Designing an antibody Fv against a helix-turn-helix DNA binding protein

The antibody covered a surface of this helix-turn-helix DNA binding protein made of several helices and a connecting loop, where hydrophobic side chains lay among arginines and small polar residues. All structures and binding effects were computed, not measured.

Target: MSSPTRELIEIQLGATKRKSLTGLVRQGRQAGHGWRKIADAVSRESGIPVSHTTIARWFENEAVTS

Starting Fv: VH: QVQLVQSGAEVKKPGSSVKVSCKASGGTISNSYISWVRQAPGQGLEWMGGILTTFGVANYAQKFQGRVTITADESTSTAYMELSSLRSEDTAVYYCARYEFTDDSDDPNEVSMKQIWGQGTTVTVSS VL: QSALTQPASVSASPGQSITISCTGTSSDGVSIDDVSWYQQHPGKAPKLLIFDVSYRISGVSHRFSGSKSGNTASLTISGLQAEDEADYYCASNDEKEQRVFGTGTKVTVL

Predicted structure:
Amino acid sequence: MSSPTRELIEIQLGATKRKSLTGLVRQGRQAGHGWRKIADAVSRESGIPVSHTTIARWFENEAVTS
Amino acid sequence: QVQLVQSGAEVKKPGSSVKVSCKASGGTISNSYISWVRQAPGQGLEWMGGILTTFGVANYAQKFQGRVTITADESTSTAYMELSSLRSEDTAVYYCARYEFTDDSDDPNEVSMKQIWGQGTTVTVSS
Amino acid sequence: QSALTQPASVSASPGQSITISCTGTSSDGVSIDDVSWYQQHPGKAPKLLIFDVSYRISGVSHRFSGSKSGNTASLTISGLQAEDEADYYCASNDEKEQRVFGTGTKVTVL
Repeated sequence: MSSPTRELIEIQLGATKRKSLTGLVRQGRQAGHGWRKIADAVSRESGIPVSHTTIARWFENEAVTS
Repeated sequence: QVQLVQSGAEVKKPGSSVKVSCKASGGTISNSYISWVRQAPGQGLEWMGGILTTFGVANYAQKFQGRVTITADESTSTAYMELSSLRSEDTAVYYCARYEFTDDSDDPNEVSMKQIWGQGTTVTVSS
Repeated sequence: QSALTQPASVSASPGQSITISCTGTSSDGVSIDDVSWYQQHPGKAPKLLIFDVSYRISGVSHRFSGSKSGNTASLTISGLQAEDEADYYCASNDEKEQRVFGTGTKVTVL
């Protein structure tokens, strides 16, 4: 089941910034950032505010391999 | 500074429709999410939906699904909310709002954004 | 019906601190893990004060702080001033990402 908000974020990122949500999250995790800082980056880049709890929930079951 | 300027007050009969406008002044609505919130007299705030302006992709509160249409026109920097099949309980002040992001802050307890609201549009539905 | 319950009113004298609670119900799927807080003066549009439980919006006074414990989020206003007299709303999203506002609290400065 897809999240409507997640879909809106992906649309905005893909078209305006040439980025993806997964890409931003991977970049932040590889830089050692916590979910707050990742959520802030996603919010700024997409224009859609998202909480750190929401970002963490979206990716809790998605493995980011080394 | 960007301001959101809304259309003027409206008096409507039950069963009709209303279309409220929200124009960005001193800037554009491009690449933003515009949300719509209403407030009935003496009542709290109620979210209606919003729109990604560049793509015209809207999402709606379930309560209003089927009666509300949210659109945007980038060429005039204006968003619209249309509510159909009006009833007396739709009497309210209707607001538009958007987020604006600022430079990062050194304060770890601050988020680098603010929210800009329109002045509100009073819609009265009466027989 | 709102799934976020607030006290109807809270009052205190200038210089005191007050706390406004916002309690969610798990049966409606509304979480307080990402609560926002809004201030609204009479006849004016709401103003966002706090995002994501505890984070101040840019330019908001440090007298405002947010927290949560259990299933209750709280907005604290320290050093209460006359201009703080307003209505205050919490807000969060439910599991279907429907934005839900709390019942609202009128703050009176005595």

Heavy- and light-chain residues carry the prefixes H: and L:, and target residues have none. Numbering is sequential along each chain. The starting Fv served as the first running best.

1. H:Tyr33, which lay against Ile48, was changed to Gly, and L:Tyr55, against Arg36, to Arg. Following these mutations, the complex showed severely impaired predicted binding. No reliable pose emerged. Losing an aromatic ring and placing a positive charge near Arg36 could both have hurt.

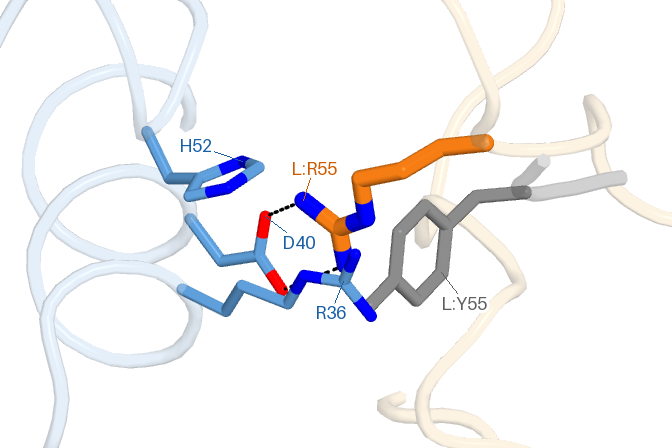
L:Tyr55 to Arg near Arg36, Asp40 and His52, with the old side chain gray, the new one orange and target residues blue. Throughout, dashed lines are the polar contacts of just the one model drawn; the text counts only contacts that most of the models share.

2. H:Leu52 to Gln was paired with H:Val57 to Trp. The leucine had touched Leu8, Ile11, Gln12 and Ile48, and the valine Leu8. Against the target, the pair made for a much worse predicted binder. Its placement was uncertain, but a polar amide and a bulky indole may have fitted this largely hydrophobic patch poorly.

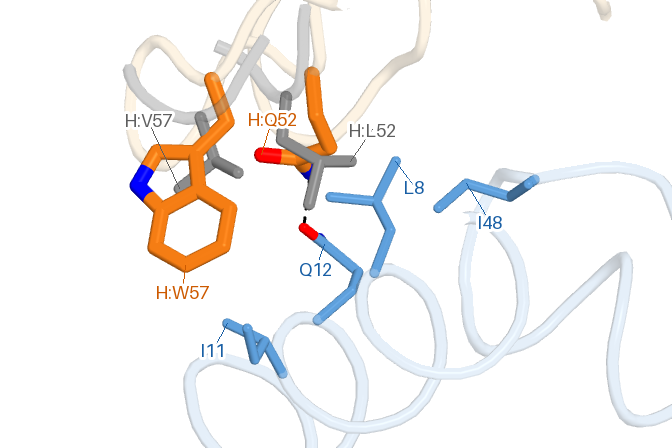
H:Leu52 to Gln and H:Val57 to Trp near Leu8, Ile11, Gln12 and Ile48.

3. H:Ile29 to Leu and L:Ser31 to Arg altered two residues without steady target contacts. For this pair, the model expected binding to rise, and it became the running best. L:Arg31 leaned on Arg57 despite their like charges, while L:Asp33 gained a salt bridge to Arg57 and a backbone hydrogen bond to Thr53. These neighboring bonds perhaps outweighed the repulsion.

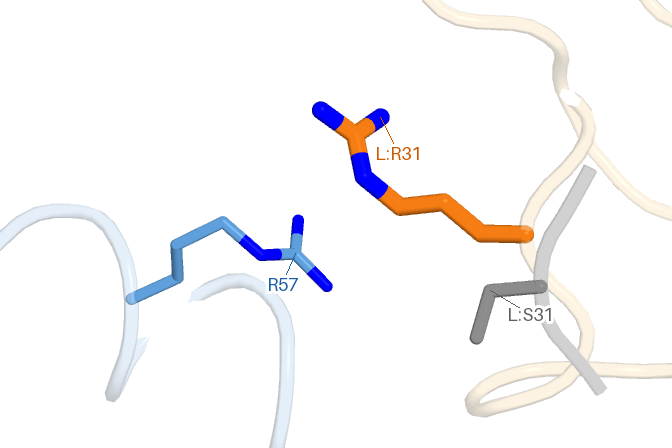
L:Ser31 to Arg beside Arg57.

4. H:Ser32, which grazed Gln12, became Gln, and H:Asn109, with no lasting contact, became Asp. It seemed from the prediction that this variant bound more strongly than the running best, which it replaced. The contacts were essentially unchanged and offered no explanation.

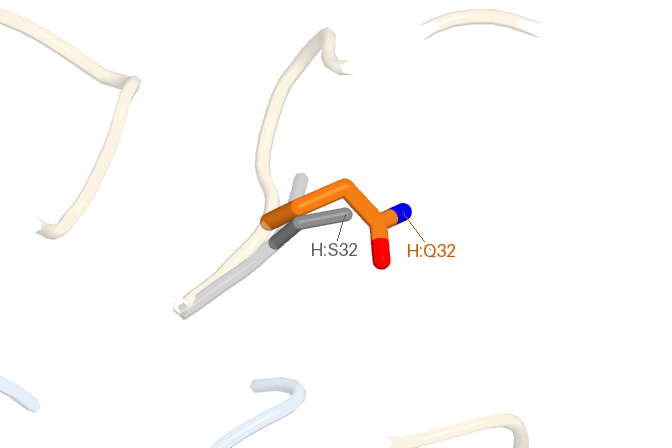
H:Ser32 to Gln, with no target residue near enough to draw.

5. H:Leu52 to Pro came with L:Arg31 to Tyr. The old residues had rested on Leu8 and Gln12, and on Arg57, respectively. In the model, this mutant looked like a long step backward. It had no dependable pose. Proline may have distorted CDR-H2, though the tyrosine could also have contributed.

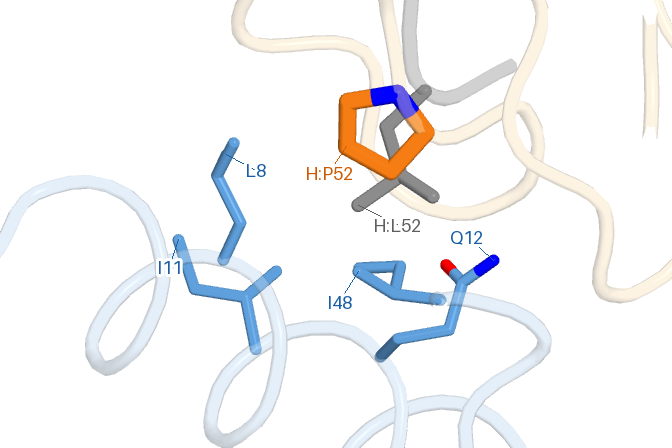
H:Leu52 to Pro near Leu8, Ile11, Gln12 and Ile48.

6. L:Asp52, which touched Ser51 and hydrogen-bonded to the side chain and backbone of His52, became Tyr. L:Tyr55, on Arg36, became Phe. The variant's predicted affinity decreased sharply. L:Tyr52 bonded instead to the backbone of Pro49, Val50 and Ser51, and L:Phe55 met Arg36 and His52. L:Phe51 lost Val50 and Ser51, suggesting that the new ring at L:52 had displaced it.

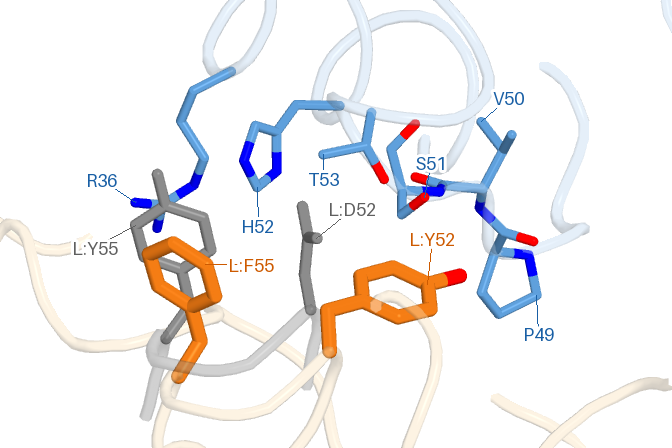
L:Asp52 to Tyr and L:Tyr55 to Phe near Arg36 and the stretch from Pro49 to Thr53.

7. H:Met113 to Val shortened a side chain lying on Pro49, and L:Glu97 to Thr shortened one hydrogen-bonded to Ser3 and Thr5. Following these mutations, modelled binding was greatly impaired. The valine made no steady contact, the threonine touched only Pro4, and L:Asp33 let go of Thr53. Both replacements probably lacked the necessary reach.

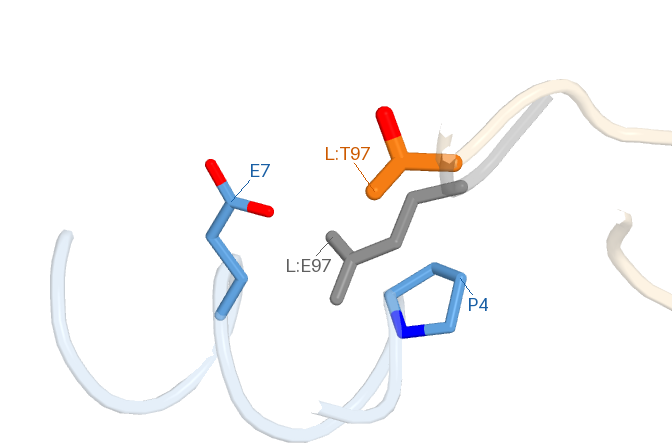
L:Glu97 to Thr near Pro4 and Glu7, with the old binder laid onto the new pose.

8. H:Ser112, hydrogen-bonded to Arg44, became Gly, and H:Gln115, without a steady contact, became Met. These mutations made for a better predicted binder and were carried forward. The glycine only brushed Arg44, while H:Tyr33 regained its starting contact with Ile48. CDR-H3 may have settled differently, but neither mutation could be credited alone.

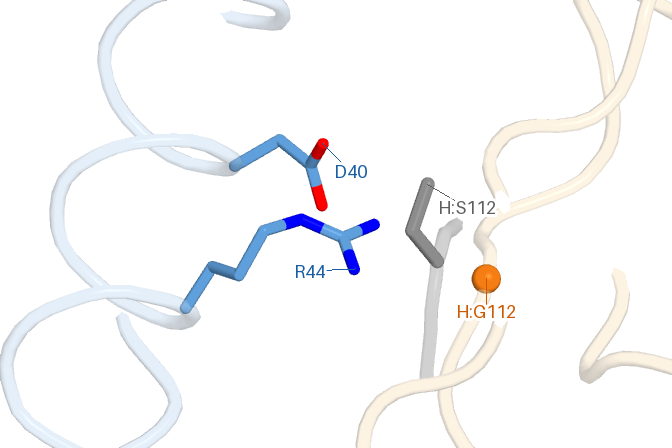
H:Ser112 to Gly near Asp40 and Arg44.

9. H:Val57, on Leu8, became Thr, and H:Thr102, whose backbone bonded to Arg44, became Phe. The model expected binding to hold, and the running best was retained. The threonine, shaped like valine, still met Leu8. H:Phe102 hardly reached Arg44, but H:Phe101 gained Pro49, possibly in compensation.

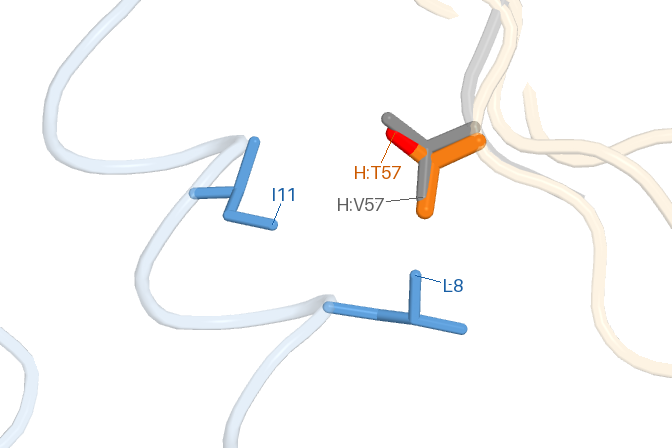
H:Val57 to Thr near Leu8 and Ile11.

10. H:Phe55 to Val removed a ring from Ile11 and Ala15, and L:Tyr55 to Ser removed one from Arg36. This variant was predicted to bind more strongly than the running best and took its place. The valine kept Ile11, and the serine hydrogen-bonded to Arg36. A small hydroxyl side chain may have suited the arginine better than a ring, though the valine could have shared in the gain.

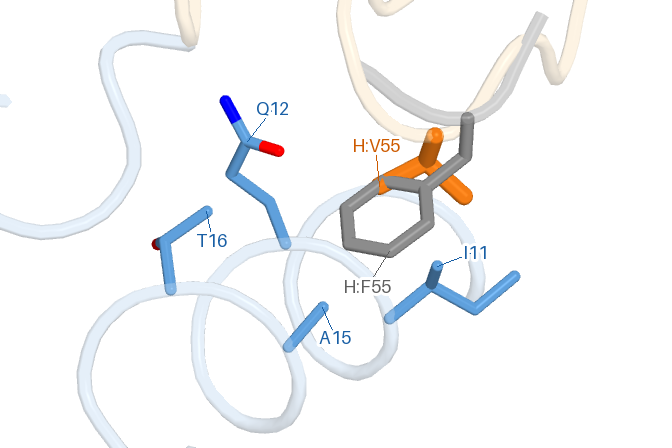
H:Phe55 to Val near Ile11, Gln12, Ala15 and Thr16.

11. H:Asn31, which touched Thr16 and bonded through its backbone to Gln12, became Asp. L:Glu95, lacking steady contacts, became Asp too. The mutant looked about even in the model and was not adopted. H:Asp31 kept both contacts, as might be expected of a similarly shaped residue bonding through its backbone. Elsewhere, a backbone bond from H:Gly112 to Arg44 and the L:Phe51 contact with Ser51 disappeared.

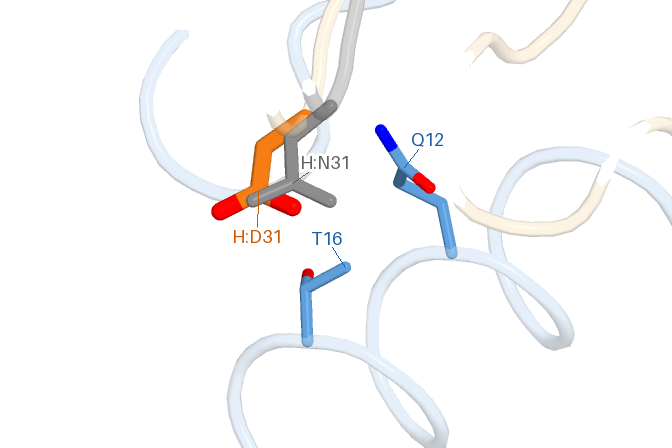
H:Asn31 to Asp near Gln12 and Thr16.

12. H:Leu52, on Leu8, Gln12 and Ile48, became Ser, while the framework residue L:Phe51, on Pro49, Val50 and Ser51, became Leu. Predicted affinity decreased steeply. The serine kept Leu8 and bonded to Gln12 but lost Ile48, and L:Leu51 had no steady partner. The new hydrogen bond apparently could not repay the loss of hydrophobic packing at two sites.

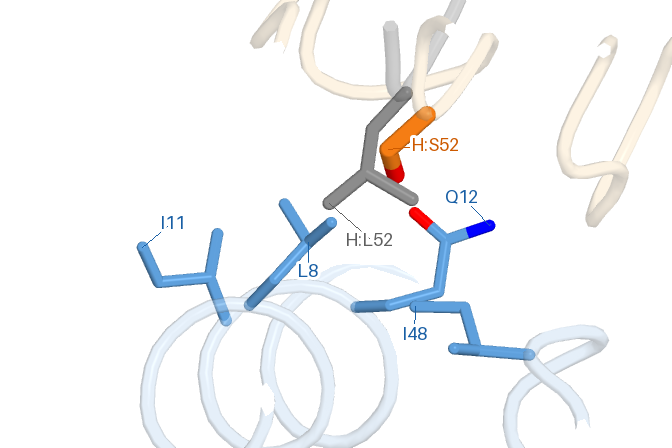
H:Leu52 to Ser near Leu8, Ile11, Gln12 and Ile48.

13. L:Asp52 to Gln was combined with L:Ser55 to Tyr. Both old residues bonded to Arg36, the aspartate now through a salt bridge as well as its backbone, alongside its bonds to His52. Following these mutations, the complex showed impaired predicted binding. The glutamine preserved the His52 bonds but lost Arg36, and the tyrosine merely lay against Arg36 and His52. New backbone bonds from CDR-H3 to Arg36 presumably did not make up for the lost charge pair and serine bond.

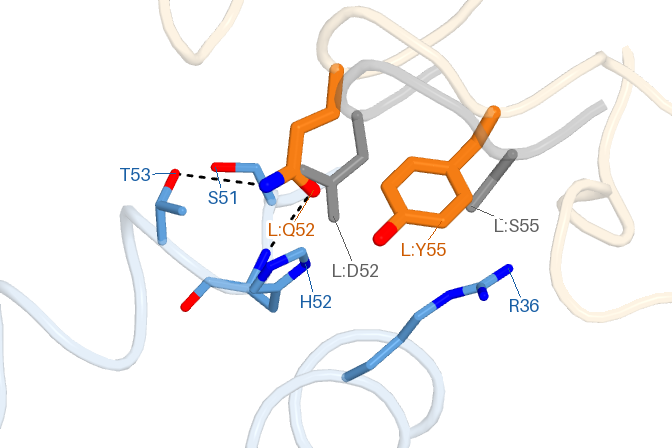
L:Asp52 to Gln and L:Ser55 to Tyr near Arg36, Ser51, His52 and Thr53.

14. H:Leu52, on Leu8, Gln12 and Ile48, became His, and L:Asp33, which held Thr53 and Arg57, became Phe. The pair made for a far worse predicted binder. The histidine kept Leu8 and Ile48, but H:Tyr33 and H:Asn59 lost their packing on those residues. L:Phe33 only rested on Arg57. A shifted heavy chain and a missing salt bridge were both plausible causes.

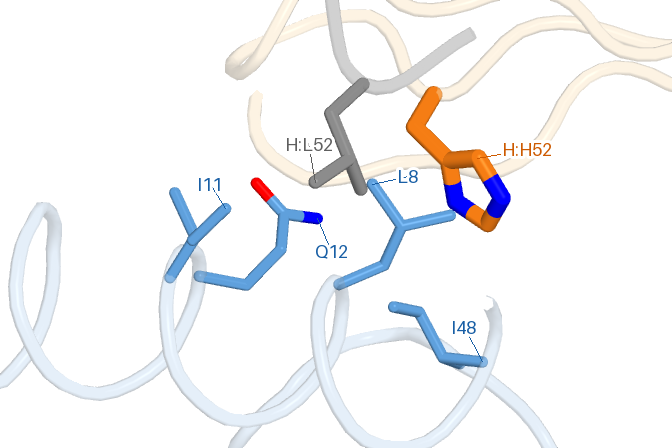
H:Leu52 to His near Leu8, Ile11, Gln12 and Ile48.

15. L:Asp33, the partner of Thr53 and Arg57, and L:Phe51, spanning Pro49 to Ser51, each became Leu. The model expected binding to fall substantially. L:Leu33 kept only the backbone bond to Thr53, L:Leu51 again made no steady contact, and H:Met113 lost Pro49. Leucine evidently supplied neither the charge for Arg57 nor a broad face for the loop.

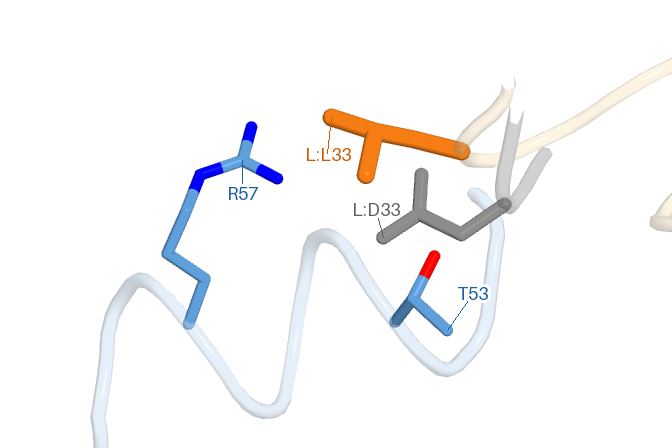
L:Asp33 to Leu near Thr53 and Arg57.

16. H:Leu52 to Gln was paired with L:Asp33 to Leu, altering the contacts with Leu8, Gln12 and Ile48 and with Thr53 and Arg57. The variant seemed, by prediction, to bind far less strongly than the running best. The glutamine kept Leu8 and bonded to Gln12 but lost Ile48, and L:Leu33 scarcely touched either former partner. The chemistry was probably mismatched twice, polar on a hydrophobic patch and hydrophobic beside a charge.

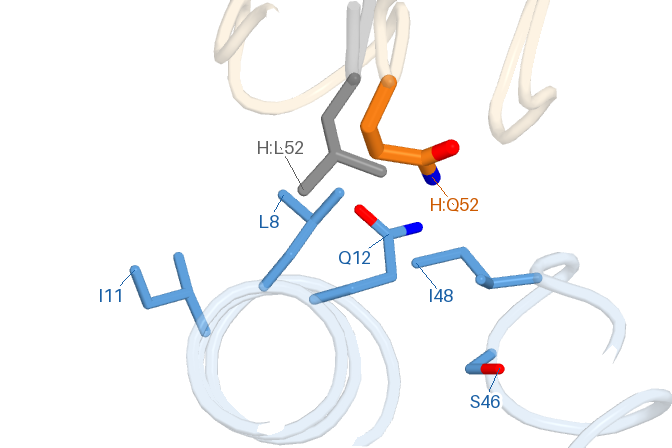
H:Leu52 to Gln near Leu8, Ile11, Gln12 and Ile48.

17. H:Leu52, on Leu8, Gln12 and Ile48, again became His, and L:Ser54, which skimmed Arg36, became Tyr. The modelled mutant looked like a major setback. The tyrosine lay on Arg36 and the histidine on Leu8 and Ile48, but H:Asn31 lost its backbone bond to Gln12, and H:Tyr33 and H:Asn59 lost their packing. The same losses in design 14 pointed to the histidine as a likely cause.

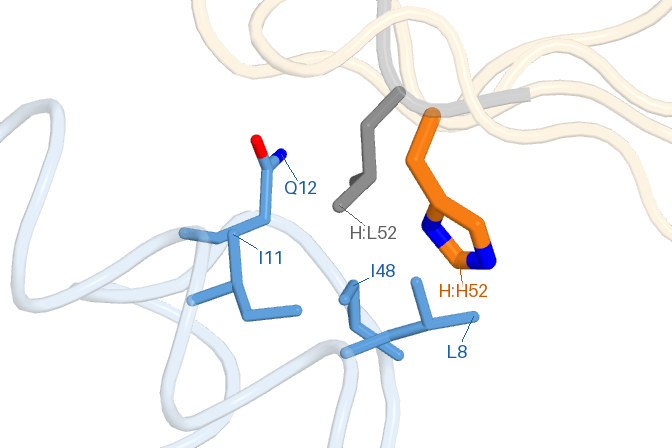
H:Leu52 to His beside Leu8, Ile11, Gln12 and Ile48.

Design 10 was the best overall, with a confidently modelled interface and far better predicted binding than the start. It carried H:Ile29 to Leu, H:Ser32 to Gln, H:Phe55 to Val, H:Asn109 to Asp, H:Ser112 to Gly, H:Gln115 to Met, L:Ser31 to Arg and L:Tyr55 to Ser.

Final Fv: VH: QVQLVQSGAEVKKPGSSVKVSCKASGGTLSNQYISWVRQAPGQGLEWMGGILTTVGVANYAQKFQGRVTITADESTSTAYMELSSLRSEDTAVYYCARYEFTDDSDDPDEVGMKMIWGQGTTVTVSS VL: QSALTQPASVSASPGQSITISCTGTSSDGVRIDDVSWYQQHPGKAPKLLIFDVSSRISGVSHRFSGSKSGNTASLTISGLQAEDEADYYCASNDEKEQRVFGTGTKVTVL

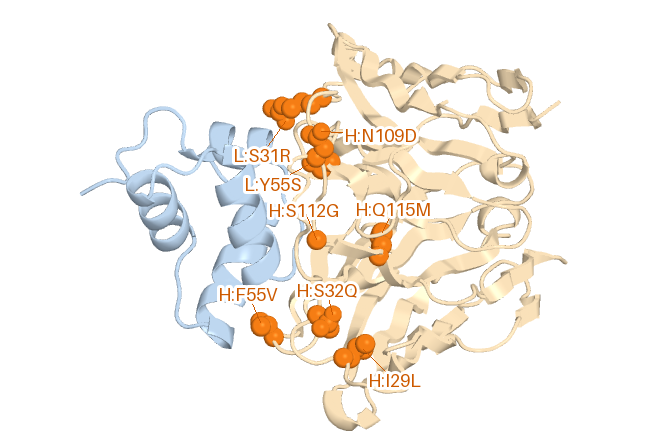
The final complex, with the target pale blue, the binder pale orange and side chains that differ from the start as orange spheres.

The predictions favored hydrophobic cover for Leu8, Ile11, Ile48 and Pro49: leucine at H:52, compact side chains at H:55 and H:57, rings at H:33 and L:51, and a long methionine at H:113. Around these, they favored acids facing the arginines, with L:Asp33 at Arg57, L:Asp52 at Arg36 and H:Asp104 at Arg44. A small hydroxyl at L:55 suited Arg36, and the long L:Glu97 reached Ser3 and Thr5. Although every mutation was tested with a partner, the predictions argued against polar residues or proline at H:52, leucine at L:51, removing the charge at L:33 or L:52, and shortening H:113 and L:97 together.